Side-chain changes in a minibinder against a HEPN domain protein

Our target is a SAV-6107-like HEPN domain-containing protein from Micrococcales: MTAAHDVRRPPISAAVLDLLERGRTTLESACRTSDASERYRDAHLGALRAAAALVASRTVPSPRSRPRSVWQVLPGVAPELGEWAAFFAACSAHRSVIDRGGHISARESDDLLRQAEMFLEIVQDLLGVPLTVPLPQSITPVSRSRATGA

We start from this 93-residue minibinder: SIKEEIKAKKKFKKKLKKEARKKLPKEKAKSILDSADDVIDVLEDMDKNGIDENDEKAMKKLNDKEDRLEEKLVEAGLKKSTLMLVRIFMKFS

This is the structural model for those sequences.
Amino acid sequence: MTAAHDVRRPPISAAVLDLLERGRTTLESACRTSDASERYRDAHLGALRAAAALVASRTVPSPRSRPRSVWQVLPGVAPELGEWAAFFAACSAHRSVIDRGGHISARESDDLLRQAEMFLEIVQDLLGVPLTVPLPQSITPVSRSRATGA
Amino acid sequence: SIKEEIKAKKKFKKKLKKEARKKLPKEKAKSILDSADDVIDVLEDMDKNGIDENDEKAMKKLNDKEDRLEEKLVEAGLKKSTLMLVRIFMKFS
Repeated sequence: MTAAHDVRRPPISAAVLDLLERGRTTLESACRTSDASERYRDAHLGALRAAAALVASRTVPSPRSRPRSVWQVLPGVAPELGEWAAFFAACSAHRSVIDRGGHISARESDDLLRQAEMFLEIVQDLLGVPLTVPLPQSITPVSRSRATGA
Repeated sequence: SIKEEIKAKKKFKKKLKKEARKKLPKEKAKSILDSADDVIDVLEDMDKNGIDENDEKAMKKLNDKEDRLEEKLVEAGLKKSTLMLVRIFMKFS
């Protein structure tokens, strides 16, 4: 007899889950730092790790003719994330300012962190990952929390 | 130990070099390999100076270089090297 179509999620590999968890941990670090450049860098890296996890979960291991940025691949595996991919690709270009010792404002770093947190939640939902401990609700103010109580 | 980590990173770099040169343009492969060297250089400097994982400044410098390498790997789409890098660094995070 023809069996009913079995619609279920494939198991998520340990490597994919680890990459996603590293993304989450990076965003926790972005929440705790008081340095705008560190916040921006960690928020960007956290989002990048989350995107890499989703791409790895949805691409079949096969020979590709050339590798592409995760932000170029993401719309092909998750069309609903195309605007997210464009946003983070632009952030990748801006991220090079930090390499040159340039200024990243508190507003820029806080905005990126909030977008990265939203993106992580969307990726977790798309992967069907069981809920984990939420990211901190409040973030350390850039200008005040560099002192550790000394 | 730092010496064991240096050995692991050099082994990782050898595999990374093969993948990057096969799959990427020469300049992008060089940029990635330079970042791998930055990680090894920090570790070798720590080893030479008797600095270990308890030194917060040294560990921050190392973590920044490792994060930068991973960022380049992910953006370049080197999925095998990205996942291999995560395995190597797990005991330090």

The site is mostly helical. The binder's third helix lies against the target's L45, L48, A52 and V70, with its acidic side chains reaching target arginines R22, R49 and R95. Its fourth helix meets the target's A15, D18 and R22, and the end of its first helix rests on a target loop at P67. Every structure and outcome here is computed by prediction, and none is measured in an assay.

Our first trial is E75K, in the binder's third helix, and computed binding goes down. The glutamate lies against target L48 and hydrogen bonds to S92 and, through its backbone, S69. With lysine there is no reliable predicted complex, so we can only infer that reversing the charge upsets this arrangement.

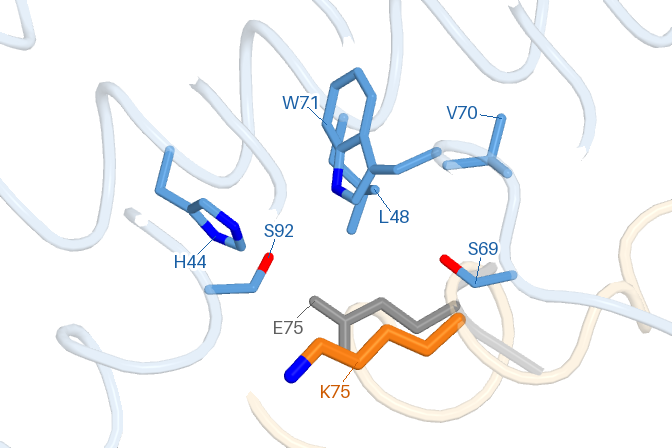
E75K is laid onto the earlier pose, with the old side chain gray, the new one orange, and target residues including L48, S69 and S92 blue. Only one of the repeated predictions is pictured each time, with dashes for its possible hydrogen bonds; only those that persist from model to model count as bonds in the text.

Next door, A76Q leaves computed binding about level. Alanine and glutamine both just graze the target's P67 and R68, so the longer side chain seems to find nothing extra. We keep alanine.

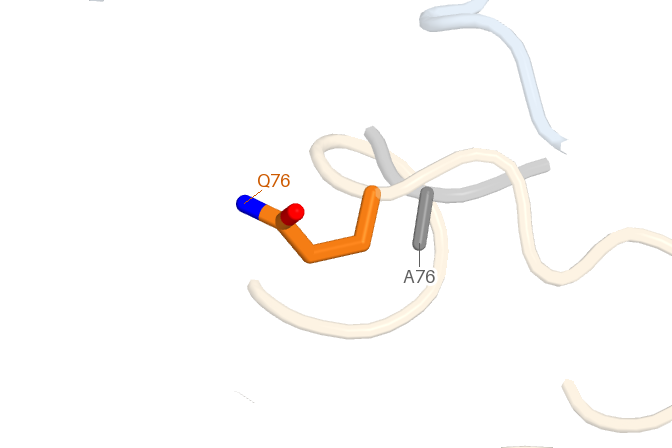
A76Q is shown with no target residue near enough to draw.

With E75N, computed binding falls, and the binder cannot be placed with confidence. Since a neutral replacement also does worse, the contacts with target L48 and S92 may depend on glutamate's reach, its charge, or both.

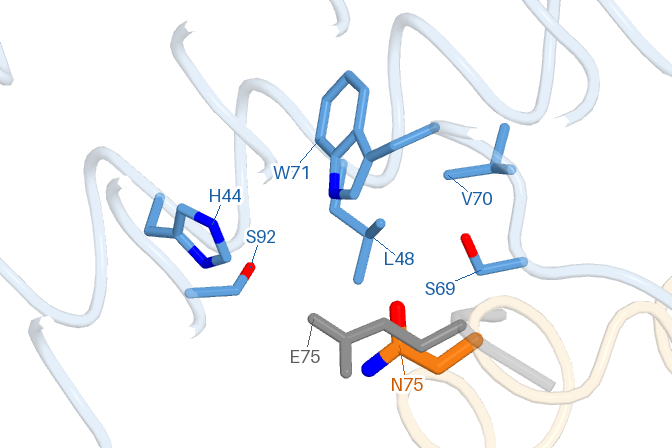
E75N appears beside target L48, S69 and S92.

L24N, in the loop after the binder's first helix, lowers computed binding. Leucine rests on target P67, and a polar asparagine is probably a poorer partner for that nonpolar ring, though the variant's placement is uncertain.

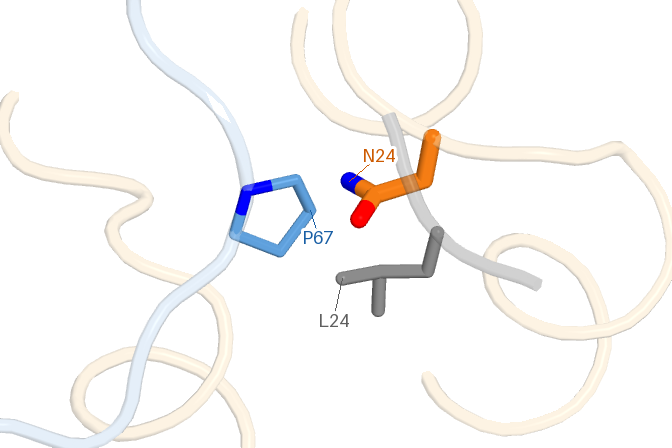
L24N is shown with target P67.

In the fourth helix we try F89I, and computed binding goes up. Phenylalanine only brushes target R22, whereas isoleucine packs against it, and binder D67 gains a salt bridge to the same arginine. The smaller, branched side chain may help position R22. This becomes the best design so far.

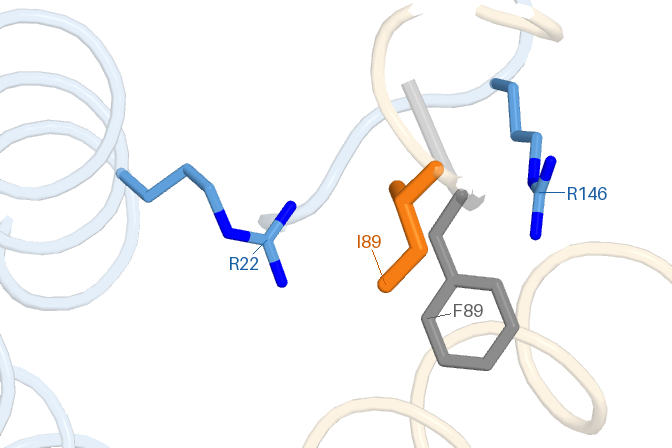
F89I appears with target R22 and R146.

On that background, E71H in the third helix sends computed binding sharply down. Glutamate hydrogen bonds to target H44, lies against L45 and L48, and forms a salt bridge with R95. Histidine gives no dependable pose, plausibly because it cannot supply the negative charge that R95 pairs with.

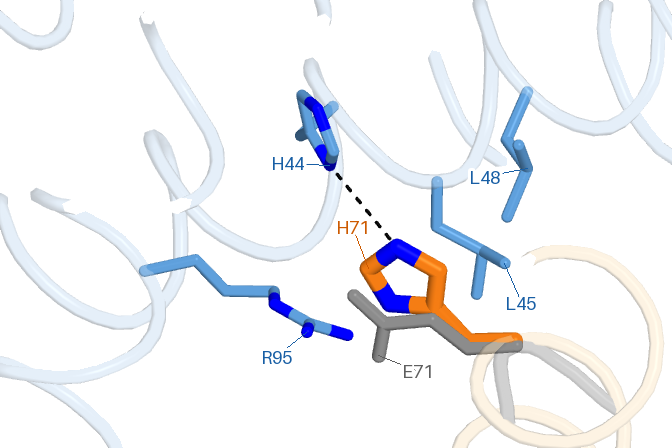
E71H sits among target H44, L45, L48 and R95.

S93A, at the binder's C-terminus, brings a large drop in computed binding. Serine scarcely reaches target R146, and the alanine variant has no trustworthy placement. The contacts do not explain this loss.

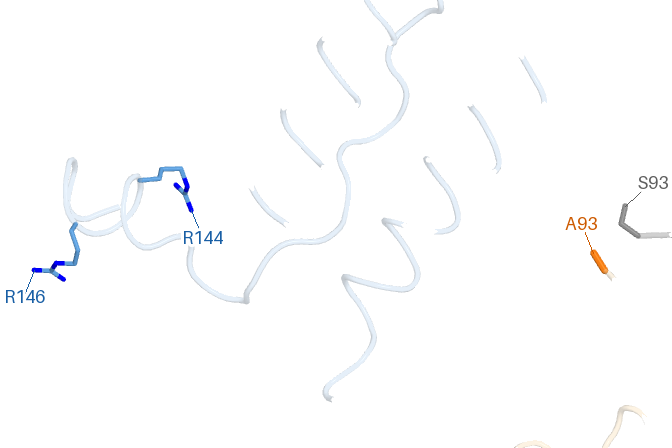
S93A is drawn with target R144 and R146.

E53D shortens an acidic side chain in a binder loop, and computed binding falls steeply. Glutamate has no consistent target partner and the new complex is uncertain, so again the cause is unclear.

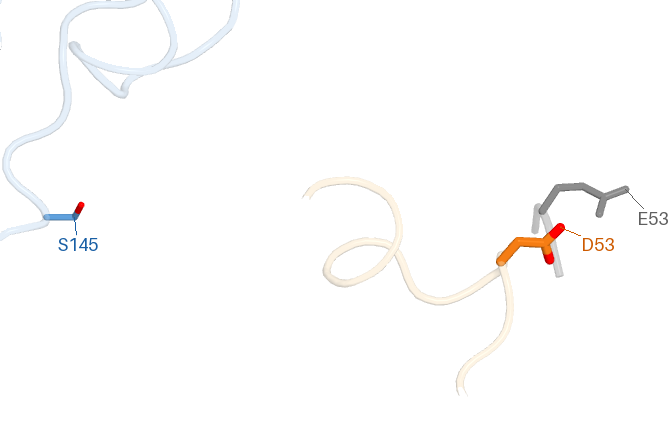
E53D is shown with target S145.

Between the third and fourth helices, G77E takes computed binding far down. Glycine skims the target loop from P67 to S69. Glutamate may crowd that loop or strain the binder's turn, but no reliable pose emerges to check this.

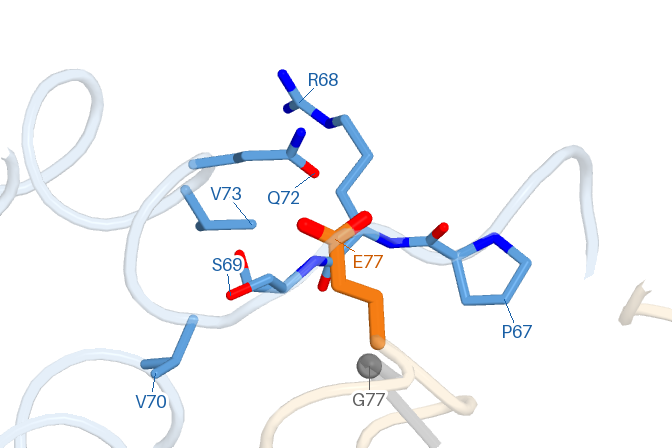
G77E is laid onto the earlier pose near target P67, R68 and S69.

Now take V74I, in the third helix: computed binding rises greatly. Valine sits against target L48, A52 and V70. Isoleucine keeps those partners and reaches R49 as well, while binder V86 picks up target L19. The extra carbon probably fills this largely hydrophobic patch more completely. We carry V74I forward with F89I.

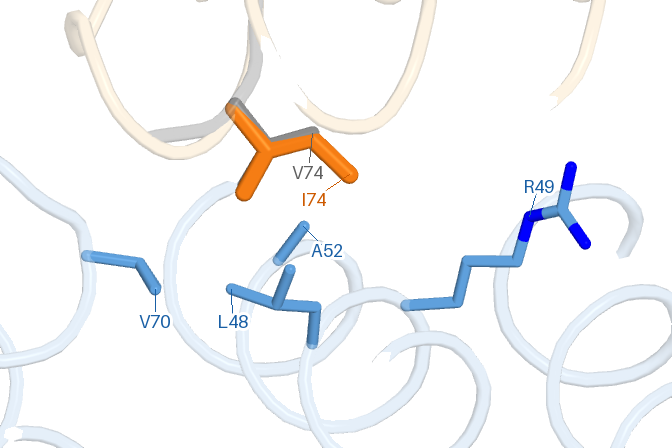
V74I is surrounded by target L48, R49, A52 and V70.

With V86D, in the fourth helix, computed binding drops a long way. Valine's packing against target D18, L19 and R22 gives way to a salt bridge with R22, and binder D64 comes near the like-charged target E38. The new charge pair apparently cannot make up for those costs.

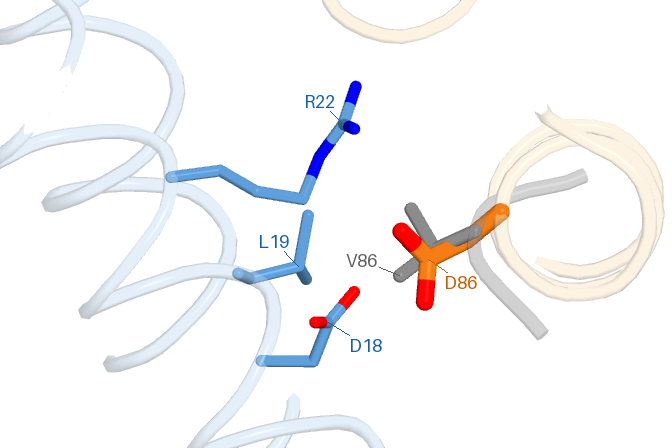
V86D appears with target D18, L19 and R22.

G77E returns, now on the design carrying V74I, and computed binding goes down heavily. Glutamate makes only glancing contact with the target loop and V73, but the whole binder shifts. Its D67 loses the salt bridge to target R22, and its L78 and L83 leave target P67 and A15, respectively. Both trials suggest this turn needs glycine's small size or backbone freedom.

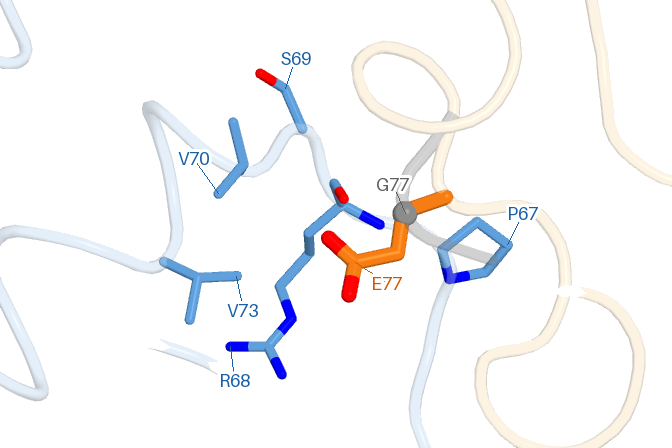
G77E is shown with target P67, R68, S69, V70 and V73.

Near the end of the fourth helix, M90W cuts computed binding severely. Methionine lies against both D18 and R22 of the target, while tryptophan keeps only R22. Perhaps the rigid ring cannot follow this surface as a flexible chain can.

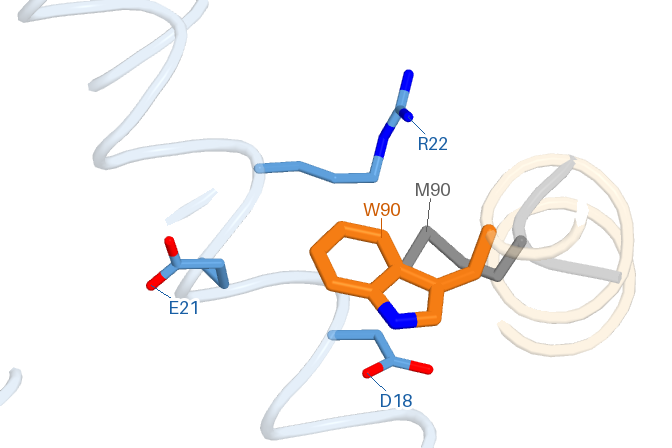
M90W is drawn beside target D18, E21 and R22.

Back in the third helix, A76S produces a steep fall in computed binding. Serine grazes target P67 and R68 just as alanine does, yet binder D67, L83 and V86 lose their respective contacts with target R22, A15 and L19. Glutamine is tolerated here in the starting design, so polarity alone is an unlikely cause. Serine's weaker preference for helices might be responsible.

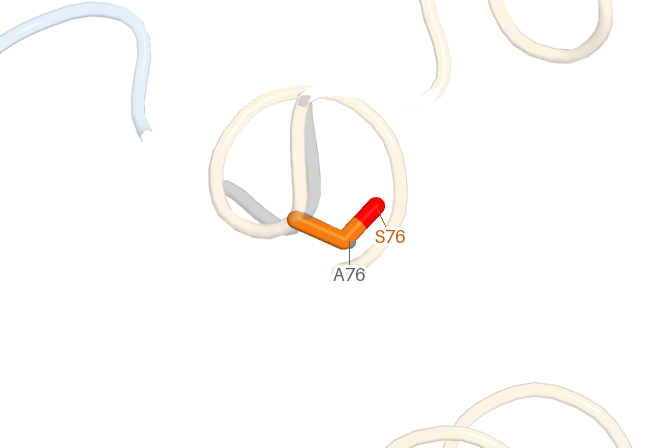
A76S is shown without target residues, as none lies close enough.

For D67I, also in the third helix, computed binding goes far down. Isoleucine keeps aspartate's contact with target L45 but gives up the salt bridges to R22 and R49. Binder D64 gains a bridge to target R41, seemingly too little to replace an acid between those arginines.

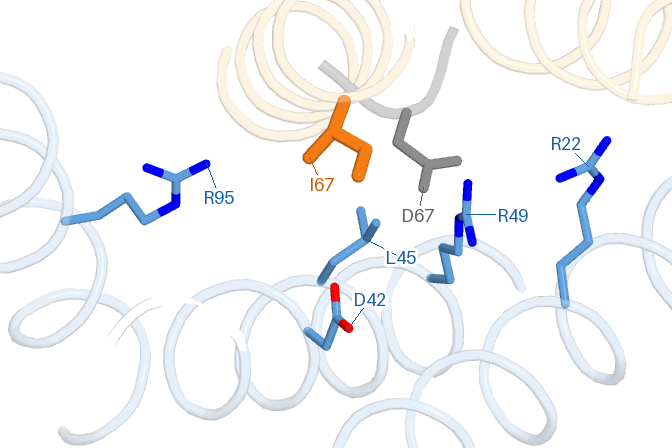
D67I appears among target R22, D42, L45 and R49.

K79I, at the start of the fourth helix, raises computed binding. Lysine's hydrogen bond to target T59 is exchanged for packing against A56. Binder T82 and L83 now meet target L19, which binder V86 releases. A nonpolar side chain may seat this end of the helix better, and the mutation joins the best design so far.

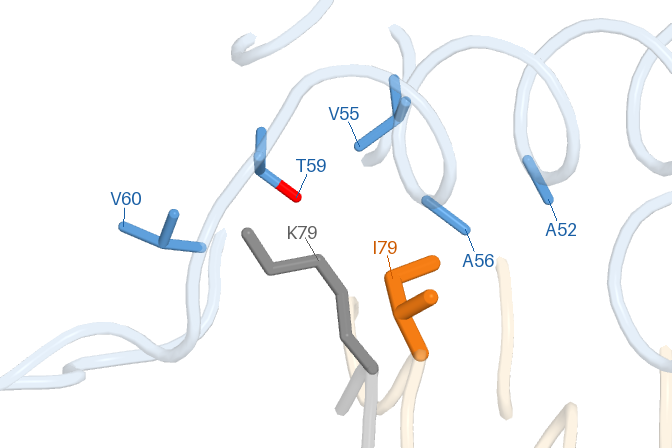
K79I is shown near target A52, A56 and T59.

Computed binding holds about steady with N63D, in the third helix. Neither asparagine nor aspartate makes a lasting target contact, so the added charge probably has little to act on. Asparagine stays.

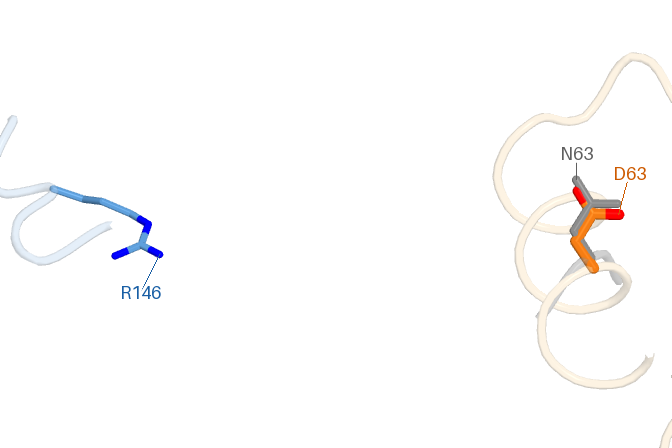
N63D is drawn with target R146.

M90K leaves computed binding essentially unchanged. Lysine lies against target D18, as methionine does, and adds a salt bridge to it. Set beside the tryptophan result, this suggests that a slim, flexible chain matters more here than charge. We keep methionine.

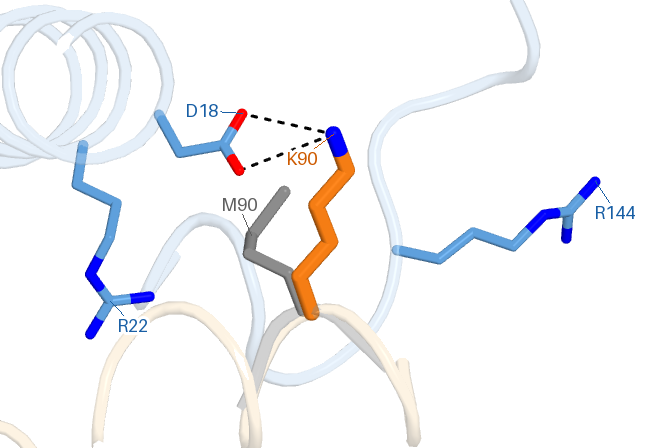
M90K appears with target D18, R22 and R144.

The best design overall combines V74I, K79I and F89I, with computed binding far above the start and a confidently predicted interface: SIKEEIKAKKKFKKKLKKEARKKLPKEKAKSILDSADDVIDVLEDMDKNGIDENDEKAMKKLNDKEDRLEEKLIEAGLIKSTLMLVRIIMKFS

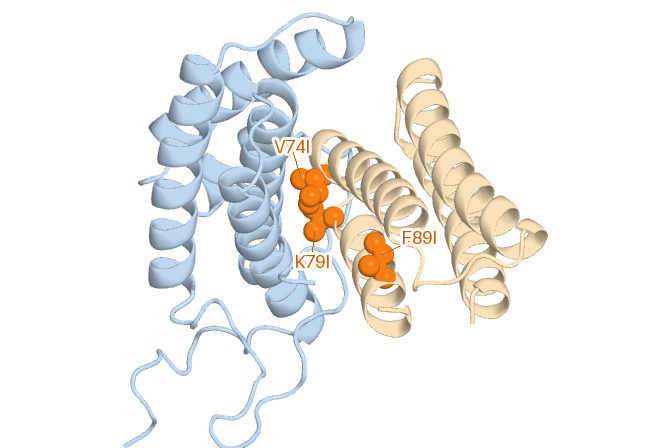
The final complex shows the target in pale blue and the binder in pale orange, with the side chains changed by V74I, K79I and F89I as orange spheres.

So what does this target want? Along the binder's third helix, the predictions favor acids around a hydrophobic center. Binder D67 and E70 face the target's R22 and R49, although E70 is never varied. Binder E71 meets target H44 and R95, and binder E75 meets target L48 and S92. Among these acids, isoleucine at 74 suits the target's L48, A52 and V70 much better than valine.

Along the fourth helix, the predictions favor aliphatic side chains: isoleucine at 79 against target A56, and valine at 86 and isoleucine at 89 against target R22. Position 90 takes a flexible methionine or lysine beside target D18. In the binder's loops, leucine at 24 and glycine at 77 are preferred.

The predictions argue against removing the acids at binder positions 67, 71 and 75, placing aromatic rings at 89 or 90, using serine at 76, or trading the packing at 86 for a salt bridge. They also favor leaving binder E53 and S93 alone, for reasons the contacts do not reveal.